Mutating a nanobody against a molybdopterin synthase sulfur carrier subunit

A phenylalanine offers its aromatic ring from one strand of the target, the sulfur carrier subunit of molybdopterin synthase from Natranaerobiales. Nearby lie leucines, a second phenylalanine, a histidine, arginines and a glycine-rich tail. The binder is a nanobody of 120 residues, numbered sequentially along its chain, as is the target. Every structure and every effect on binding described here is computed, not measured.

Target sequence: MRRVVKVAKVEIRCFATLRDLLPFEAKNGVYKYETRKTTIEGIVEELSLPKDKLHLILKNGVRVELNEPIKDGDRIGLFPPIGGG

Starting nanobody: QVQLQESGGGLVQPGGSLRLSCAASGSTFSEYIMGWYRQAPGKQREQVATIFSDGGPEYADSVKGRFTISRDNAKNTVYLQMNSLKPEDTAVYYCNAIDTEGEEGPTESWGQGTQVTVSS

Structure prediction before any mutation:
């Protein structure tokens, strides 16, 4: 029996300058896709987003850190420094 | 669209206090990231304080220990209590709202600003 690798369908929501770094399929800073990554850090690396530009990270509206686990259906908000940088 | 209205600015002596208020329109205020920013003449706008939807605050180093941001979700209002005011706090103060959970992605709104002047 083959081991099933979990795939999660997640929504990545980027604000301000981070919006332009999402894949072209993204709409209004929102990118929905399937991933085998299990943490926000894994997603950030997979999408080639700059970790040093992530000031605020939300999971389903709640502030979290990069090591936060993700599951199917999660909404991940990524926000750069606001007000100067 | 969120409309923001600041109030509470004015002229105050060094060491004095002011309380700024920002009333927001809209039914989803409790989900917003609210903030105060300021801009002095000839300078770039800078963050002063931010309050997240969970009530957690964040402050610029220059105001820590002197300013307090708070929110009242029942009144759709965010406050900035400014104590121990200094001449360098003189600026136009702007209220900011970020709607992180909107169906069409994150959006940002600004107020028109309120003047705070600390006499030297």
């Amino acid at each position: 029996m083959r081991r099933v690798v979990k795939v999660a369908k997640v929504e990545i929501r980027c604000f301000a300058t981070l919006r332009d770094l999402l894949p072209f399929e993204a709409k209004n800073g929102v990118y929905k896709y399937e991933t085998r990554k299990t943490t926000i850090e894994g997603i950030v690396e997979e999408l080639s987003l700059p970790k040093d530009k992530l000031h605020l990270i939300l999971k389903n509206g709640v502030r979290v850190e990069l090591n936060e686990p993700i599951k199917d259906g999660d909404r991940i908000g990524l926000f750069p420094p606001i007000g100067g940088g | 669209q969120v409309q923001l209205q600041e109030s509470g600015g004015g002229l105050v002596q060094p060491g004095g206090s002011l309380r700024l208020s920002c009333a927001a329109s809209g039914s989803t205020f409790s989900e917003y990231i609210m903030g105060w920013y300021r801009q002095a003449p000839g300078k770039q706008r800078e963050q002063v304080a931010t309050i997240f939807s969970d009530g957690g605050p964040e402050y610029a180093d220059s105001v820590k220990g002197r300013f307090t941001i708070s929110r009242d979700n029942a009144k759709n209002t965010v406050y900035l209590q400014m104590n121990s005011l200094k001449p360098e706090d003189t600026a136009v103060y702007y209220c900011n709202a970020i709607d992180t959970e909107g169906e069409e992605g994150p959006t940002e709104s600004w107020g028109q600003g309120t003047q705070v002047t600390v006499s030297s």

In the starting model, the binder's CDR3 lies across target R13, F15, L58 and F79 and forms a salt bridge with R75. CDR2 meets target H55, L56 and R63, while binder framework residues Y37 and Q47 rest against target G83. Each candidate is made from the parent sequence, meaning the best design so far, and compared with it.

Candidate 1. Basically, G102->R leaves predicted binding where it is. This CDR3 glycine hydrogen-bonds to target R13 through the backbone, and arginine keeps that bond without adding a contact. A backbone bond needs no particular side chain, which may explain the tolerance. The parent sequence stays.

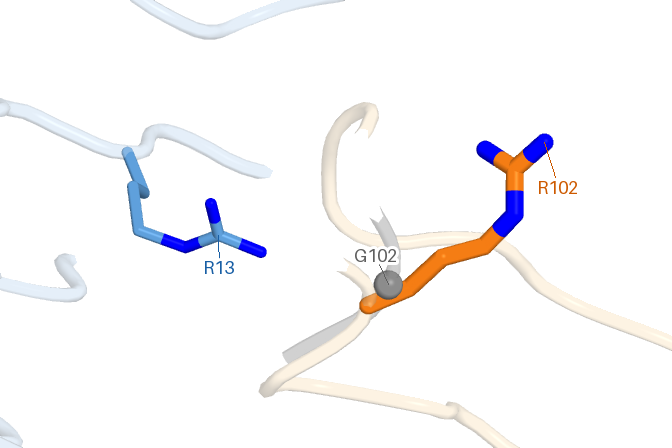
G102->R beside target R13, with the old side chain in gray, the new one in orange and target residues in blue. Throughout, dashed lines are the polar contacts of just the one model drawn; the text goes by what most predictions agree on, which may be fewer bonds.

Candidate 2. Engineered into the parent sequence, I33->T + F52->R + E108->M loosens predicted binding greatly. In the parent, binder I33 in CDR1 grazes target L56, F52 in CDR2 lies against L56 and R63, and E108 in CDR3 leans on F15. The candidate has no reliable pose. An arginine beside target R63 could be repelled, but the blame cannot be divided among the mutations, and all are dropped.

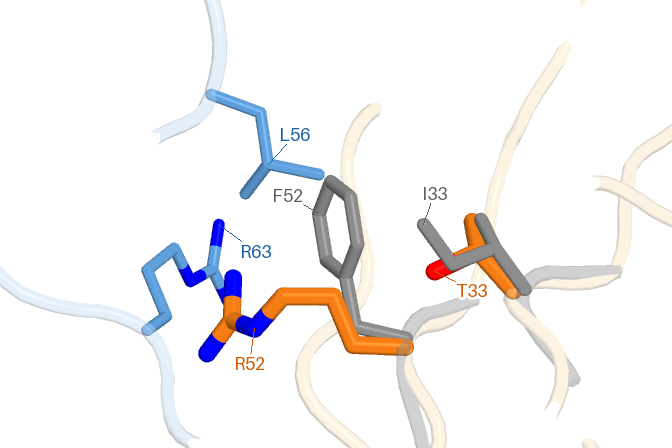
F52->R and I33->T near target L56 and R63, with the candidate laid onto the earlier design's pose.

Candidate 3. The binder with F52->L is predicted to be comparable to the parent sequence. Leucine sits against target L56 and R63 just as phenylalanine does. A nonpolar side chain seems enough to maintain this packing, even without a ring, but the mutation is not adopted.

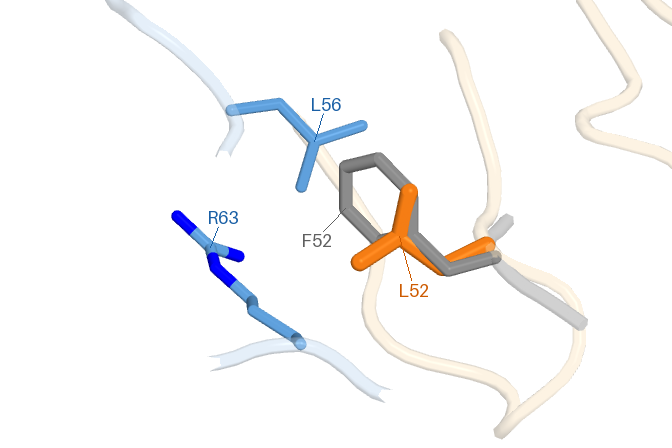
F52->L with target L56 and R63.

Candidate 4. Following T100->V, the modelled complex shows impaired binding. T100 in CDR3 makes a backbone hydrogen bond to target R13 and nestles against L58 and F79. Valine has nearly the same shape, with a methyl in place of the hydroxyl, yet the model cannot place this candidate with confidence. The hydroxyl may help to hold the loop's shape, and threonine stays.

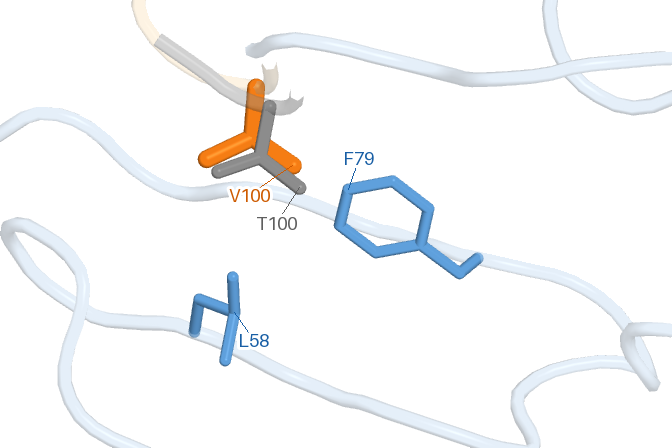
T100->V with target L58 and F79.

Candidate 5. Predicted binding with P106->L worsens sharply. This CDR3 proline fits against target R13, F15 and F79, and with leucine no dependable pose emerges. Proline supplies a compact nonpolar ring and restrains the backbone, so leucine may lose both the fit and the loop geometry. Proline is retained.

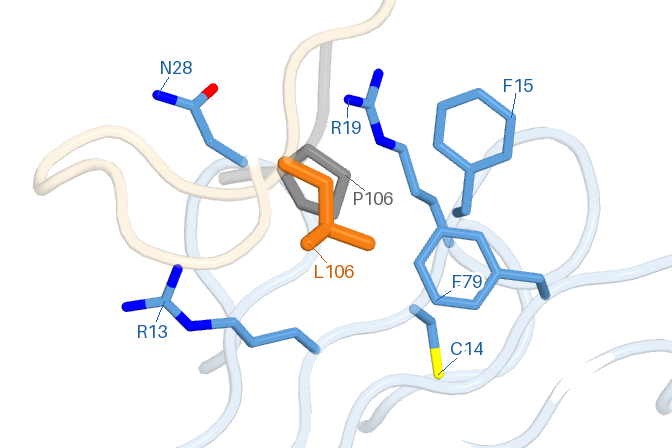
P106->L among target R13, C14, F15, R19, N28 and F79.

Candidate 6. Basically, E101->D pushes predicted binding downward. E101 in CDR3 forms the salt bridge with target R75. Aspartate keeps the charge but is one methylene shorter, and the candidate's pose is uncertain. The bridge probably needs the reach of glutamate, which remains.

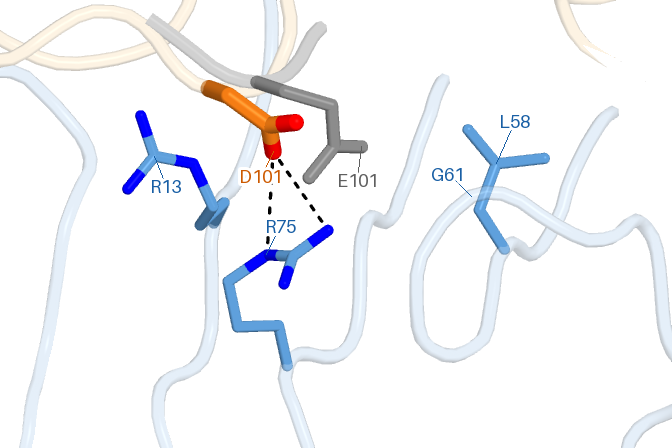
E101->D with target R13, L58, G61 and R75.

Candidate 7. Engineered into the parent sequence, S53->P preserves predicted binding. Serine at this CDR2 position only brushes target G61, and proline does the same. The backbone apparently accepts the restraint without benefit, so the parent is unchanged.

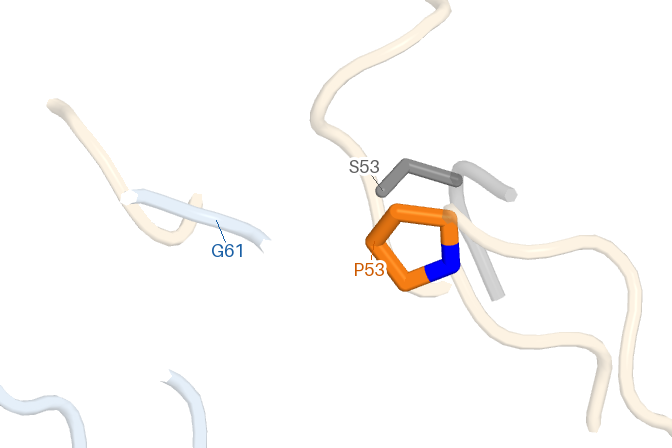
S53->P beside target G61.

Candidate 8. The binder with E58->L is predicted to be a far weaker hit than the parent sequence. Binder E58 in CDR2 lies against target H55 and hydrogen-bonds to it. Leucine cannot make that bond, and the model finds no convincing placement. A purely nonpolar side chain may be ill suited here, and the mutation is discarded.

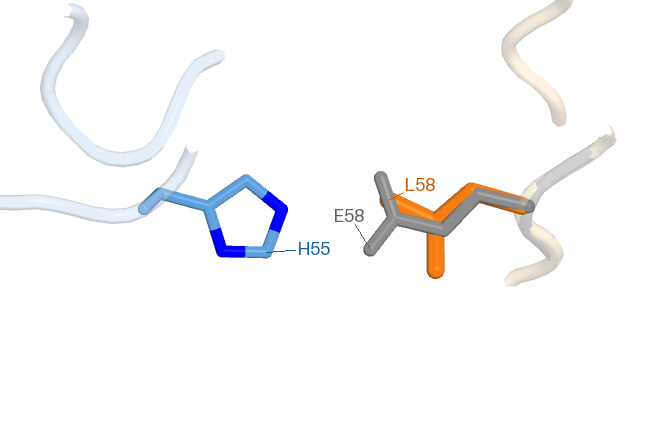
E58->L near target H55, with the candidate laid onto the earlier design's pose.

Candidate 9. Following G105->F, the modelled complex shows severely impaired binding. G105 in CDR3 passes close to target R13, N28 and V30 with little contact, and phenylalanine leaves the pose unresolved. There may be no room for a ring, or the loop may need a backbone conformation that glycine adopts most easily. Glycine stays.

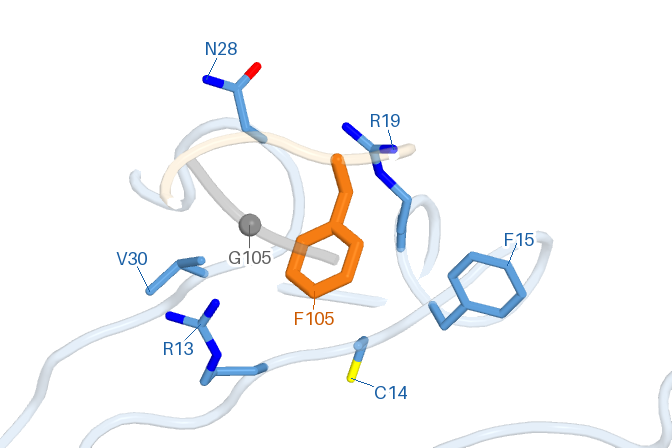
G105->F among target R13, C14, F15, R19, N28 and V30, with the candidate laid onto the earlier design's pose.

Candidate 10. Predicted binding with E58->T worsens. Threonine is polar, but shorter than glutamate and branched next to the backbone. With no trustworthy pose, there is no sign that it replaces the bond to target H55. Polarity alone appears insufficient, and the parent is kept.

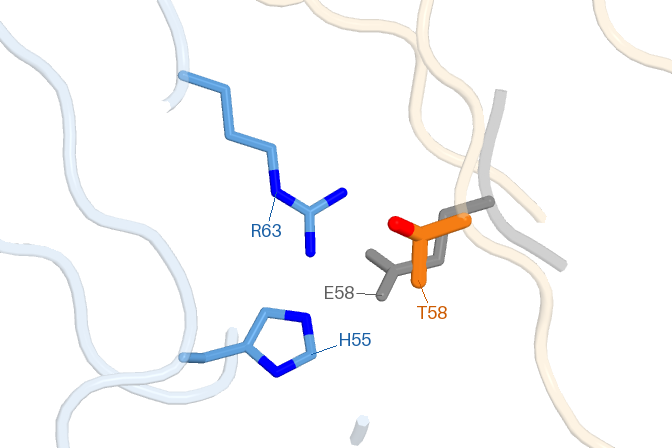
E58->T with target H55 and R63.

Candidate 11. Basically, G105->Y pushes predicted binding steeply downward. As with phenylalanine, glycine's light approach to target R13, N28 and V30 gives way to an uncertain pose. A hydroxyl does not rescue the ring, which again suggests crowding or backbone strain. The mutation is dropped.

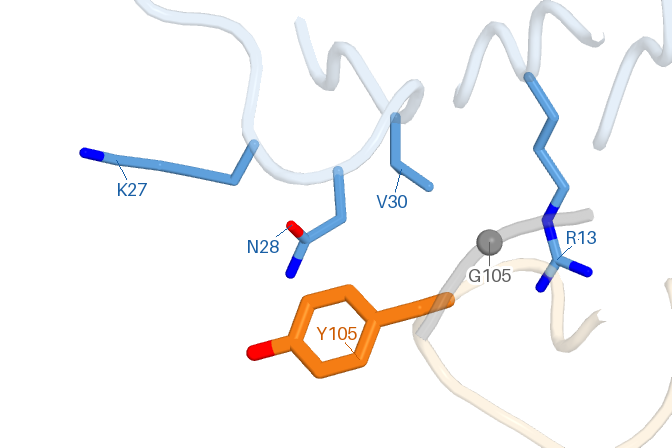
G105->Y with target R13, K27, N28 and V30.

Candidate 12. Engineered into the parent sequence, F52->Y tightens predicted binding. Tyrosine keeps the packing against target L56 and R63 and adds a hydrogen bond to H55. Phenylalanine and leucine offer only the packing, so the hydroxyl is the likely source of the gain. This candidate becomes the parent sequence.

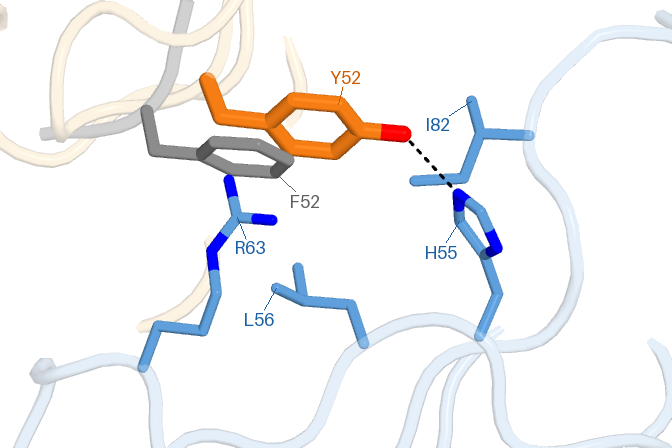
F52->Y with target H55, L56, R63 and I82.

Candidate 13. The binder with Y52->R is a much weaker predicted hit than its parent. Tyrosine bonds to target H55 and covers L56 and R63, whereas arginine yields no credible pose. It probably suits the leucine poorly and brings like charges together at R63. Tyrosine stays, and the result suggests that arginine here could have been enough to undermine candidate 2.

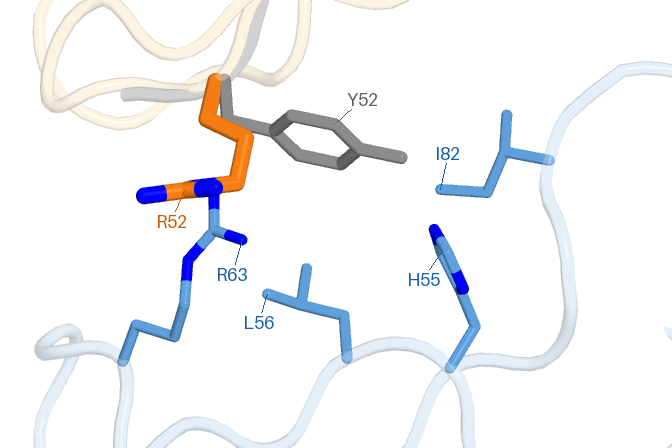
Y52->R near target H55, L56, R63 and I82, with the candidate laid onto the earlier design's pose.

Candidate 14. Following S53->T + E104->G + T107->S, the modelled complex shows improved binding. In CDR2, T53 skims target L58 as well as G61. In CDR3, G104 stays near target N28 but loses glutamate's faint touch on V30, and S107 brushes F15 as threonine does. These marginal contacts do not explain the gain, and no mutation can be credited alone. All three enter the parent sequence.

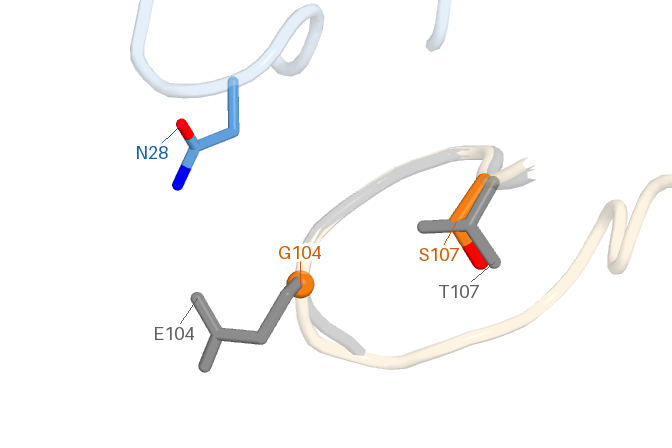
E104->G and T107->S, with target N28.

Candidate 15. Predicted binding with E58->K holds. Lysine gives up glutamate's contacts with target H55 and hydrogen-bonds to the backbone of I82 in the tail. Binder Y52 likewise moves its bond from H55 to that backbone, and binder T50 comes to rest against I82. Gains and losses seem to cancel, so the mutation is not adopted, but the position evidently does not require a negative charge.

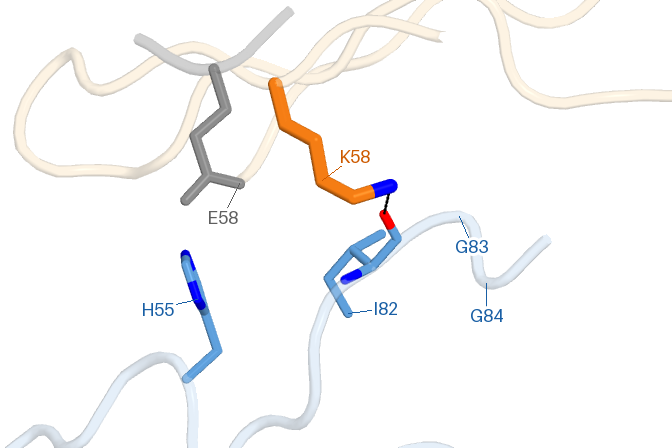
E58->K with target H55, I82, G83 and G84.

Candidate 16. Basically, G104->Y pushes predicted binding downward. Both residues make only glancing contact with target N28, so the contacts do not account for the loss. The loop may benefit from glycine's flexibility, and G104 is kept.

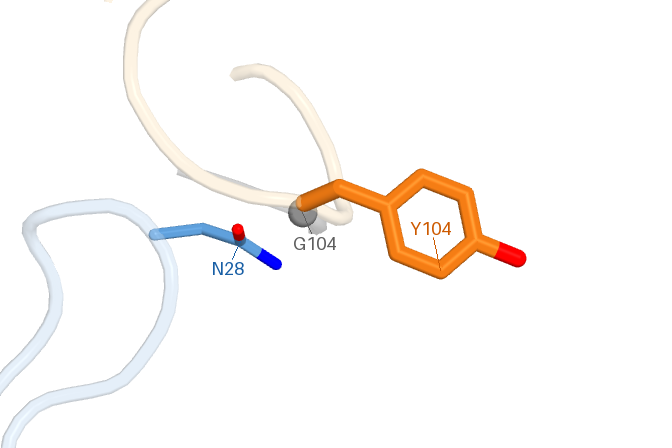
G104->Y beside target N28.

Candidate 17. Engineered into the parent sequence, Y52->F + T100->P + G105->N loosens predicted binding greatly, and no firm pose remains. Phenylalanine lacks the hydroxyl that bonds to target H55. Proline removes the backbone NH from a residue that bonds to target R13 and lies on L58 and F79. Asparagine adds bulk near target R13, N28 and V30. Any of these could contribute, and none is carried forward.

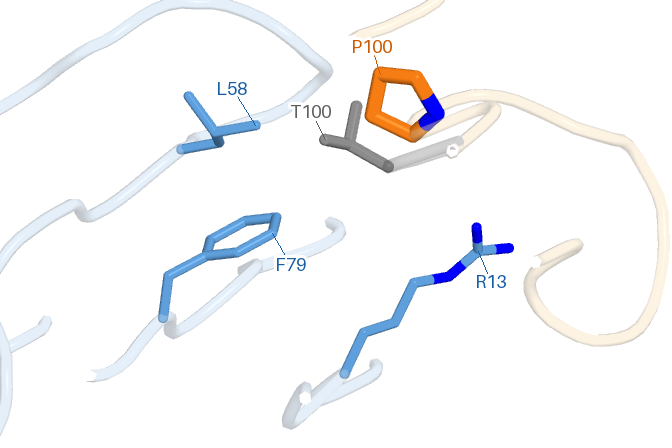
T100->P with target R13, L58 and F79.

Candidate 18. The binder with T100->V, now made in the updated parent sequence, is a far weaker predicted hit. Valine still lies on target L58 and F79, but the backbone bond to R13 disappears. Binder I33 shifts from target L56 to I82, and binder E101 gains a bond to the backbone of target G61. Since valine has the same backbone atoms, threonine's hydroxyl probably acts indirectly, by positioning the loop. T100 stays.

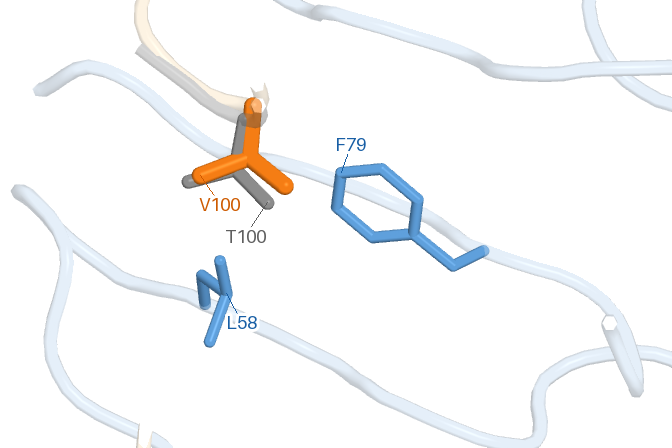
T100->V in the updated parent, with target L58 and F79.

Candidate 19. Following E58->S, the modelled complex shows improved binding. Serine gives up the contacts with target H55 and only grazes I82, while binder Y52 also loses its bond to H55. In exchange, binder I33 and T50 close against target I82, and T50 hydrogen-bonds to its backbone. A small, unbranched polar residue may let the tail settle in, which flexible lysine partly allows and branched leucine and threonine may hinder, although those two were tried in an earlier parent. S58 is adopted.

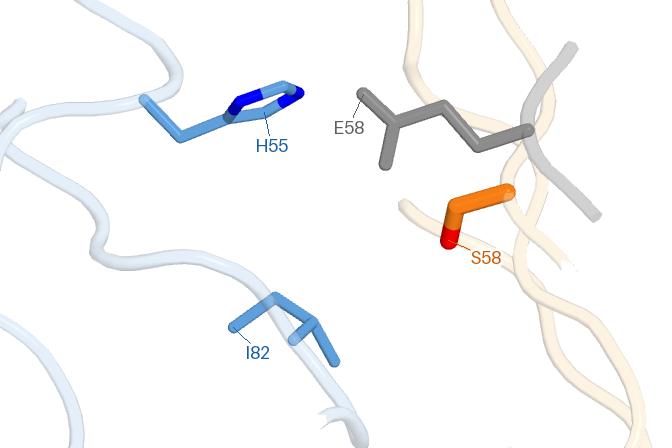
E58->S with target H55 and I82.

The best design is candidate 19, which carries F52->Y + S53->T + E58->S + E104->G + T107->S. It has a confidently modelled interface and is predicted to bind far better than the starting nanobody.

Final nanobody: QVQLQESGGGLVQPGGSLRLSCAASGSTFSEYIMGWYRQAPGKQREQVATIYTDGGPSYADSVKGRFTISRDNAKNTVYLQMNSLKPEDTAVYYCNAIDTEGEGGPSESWGQGTQVTVSS

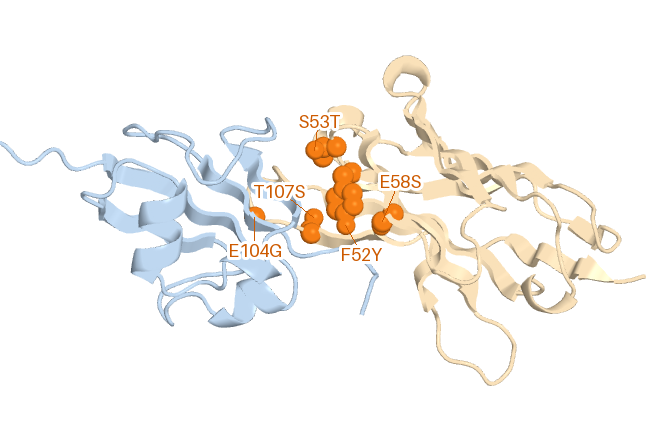
The whole final complex, with the target in pale blue, the binder in pale orange and the side chains that differ from the start as orange spheres.

Against this target, the predictions favor a CDR3 that keeps its fit over R13, F15, L58 and F79. That means threonine at binder position 100, proline at 106, and a glutamate at 101 long enough to reach target R75. Binder I98 and E108 also lie on target F15, and the backbone of G102 bonds to R13. Glycine is preferred at binder positions 104 and 105, while 53 and 102 tolerate the substitutions tried.

The predictions also favor enclosing target I82 with binder I33, T50, Y52 and I98, while Y37 and Q47 support target G83. Tyrosine is the preferred residue at binder position 52, where it finally covers target H55, L56 and I82 and joins T50 in bonding to the I82 backbone. Serine is preferred at 58, and binder D54 pairs with target R63. The binder substitutions to avoid are arginine at 52, leucine or threonine at 58, aromatic rings at 104 or 105, leucine at 106, and even the conservative valine at 100 and aspartate at 101.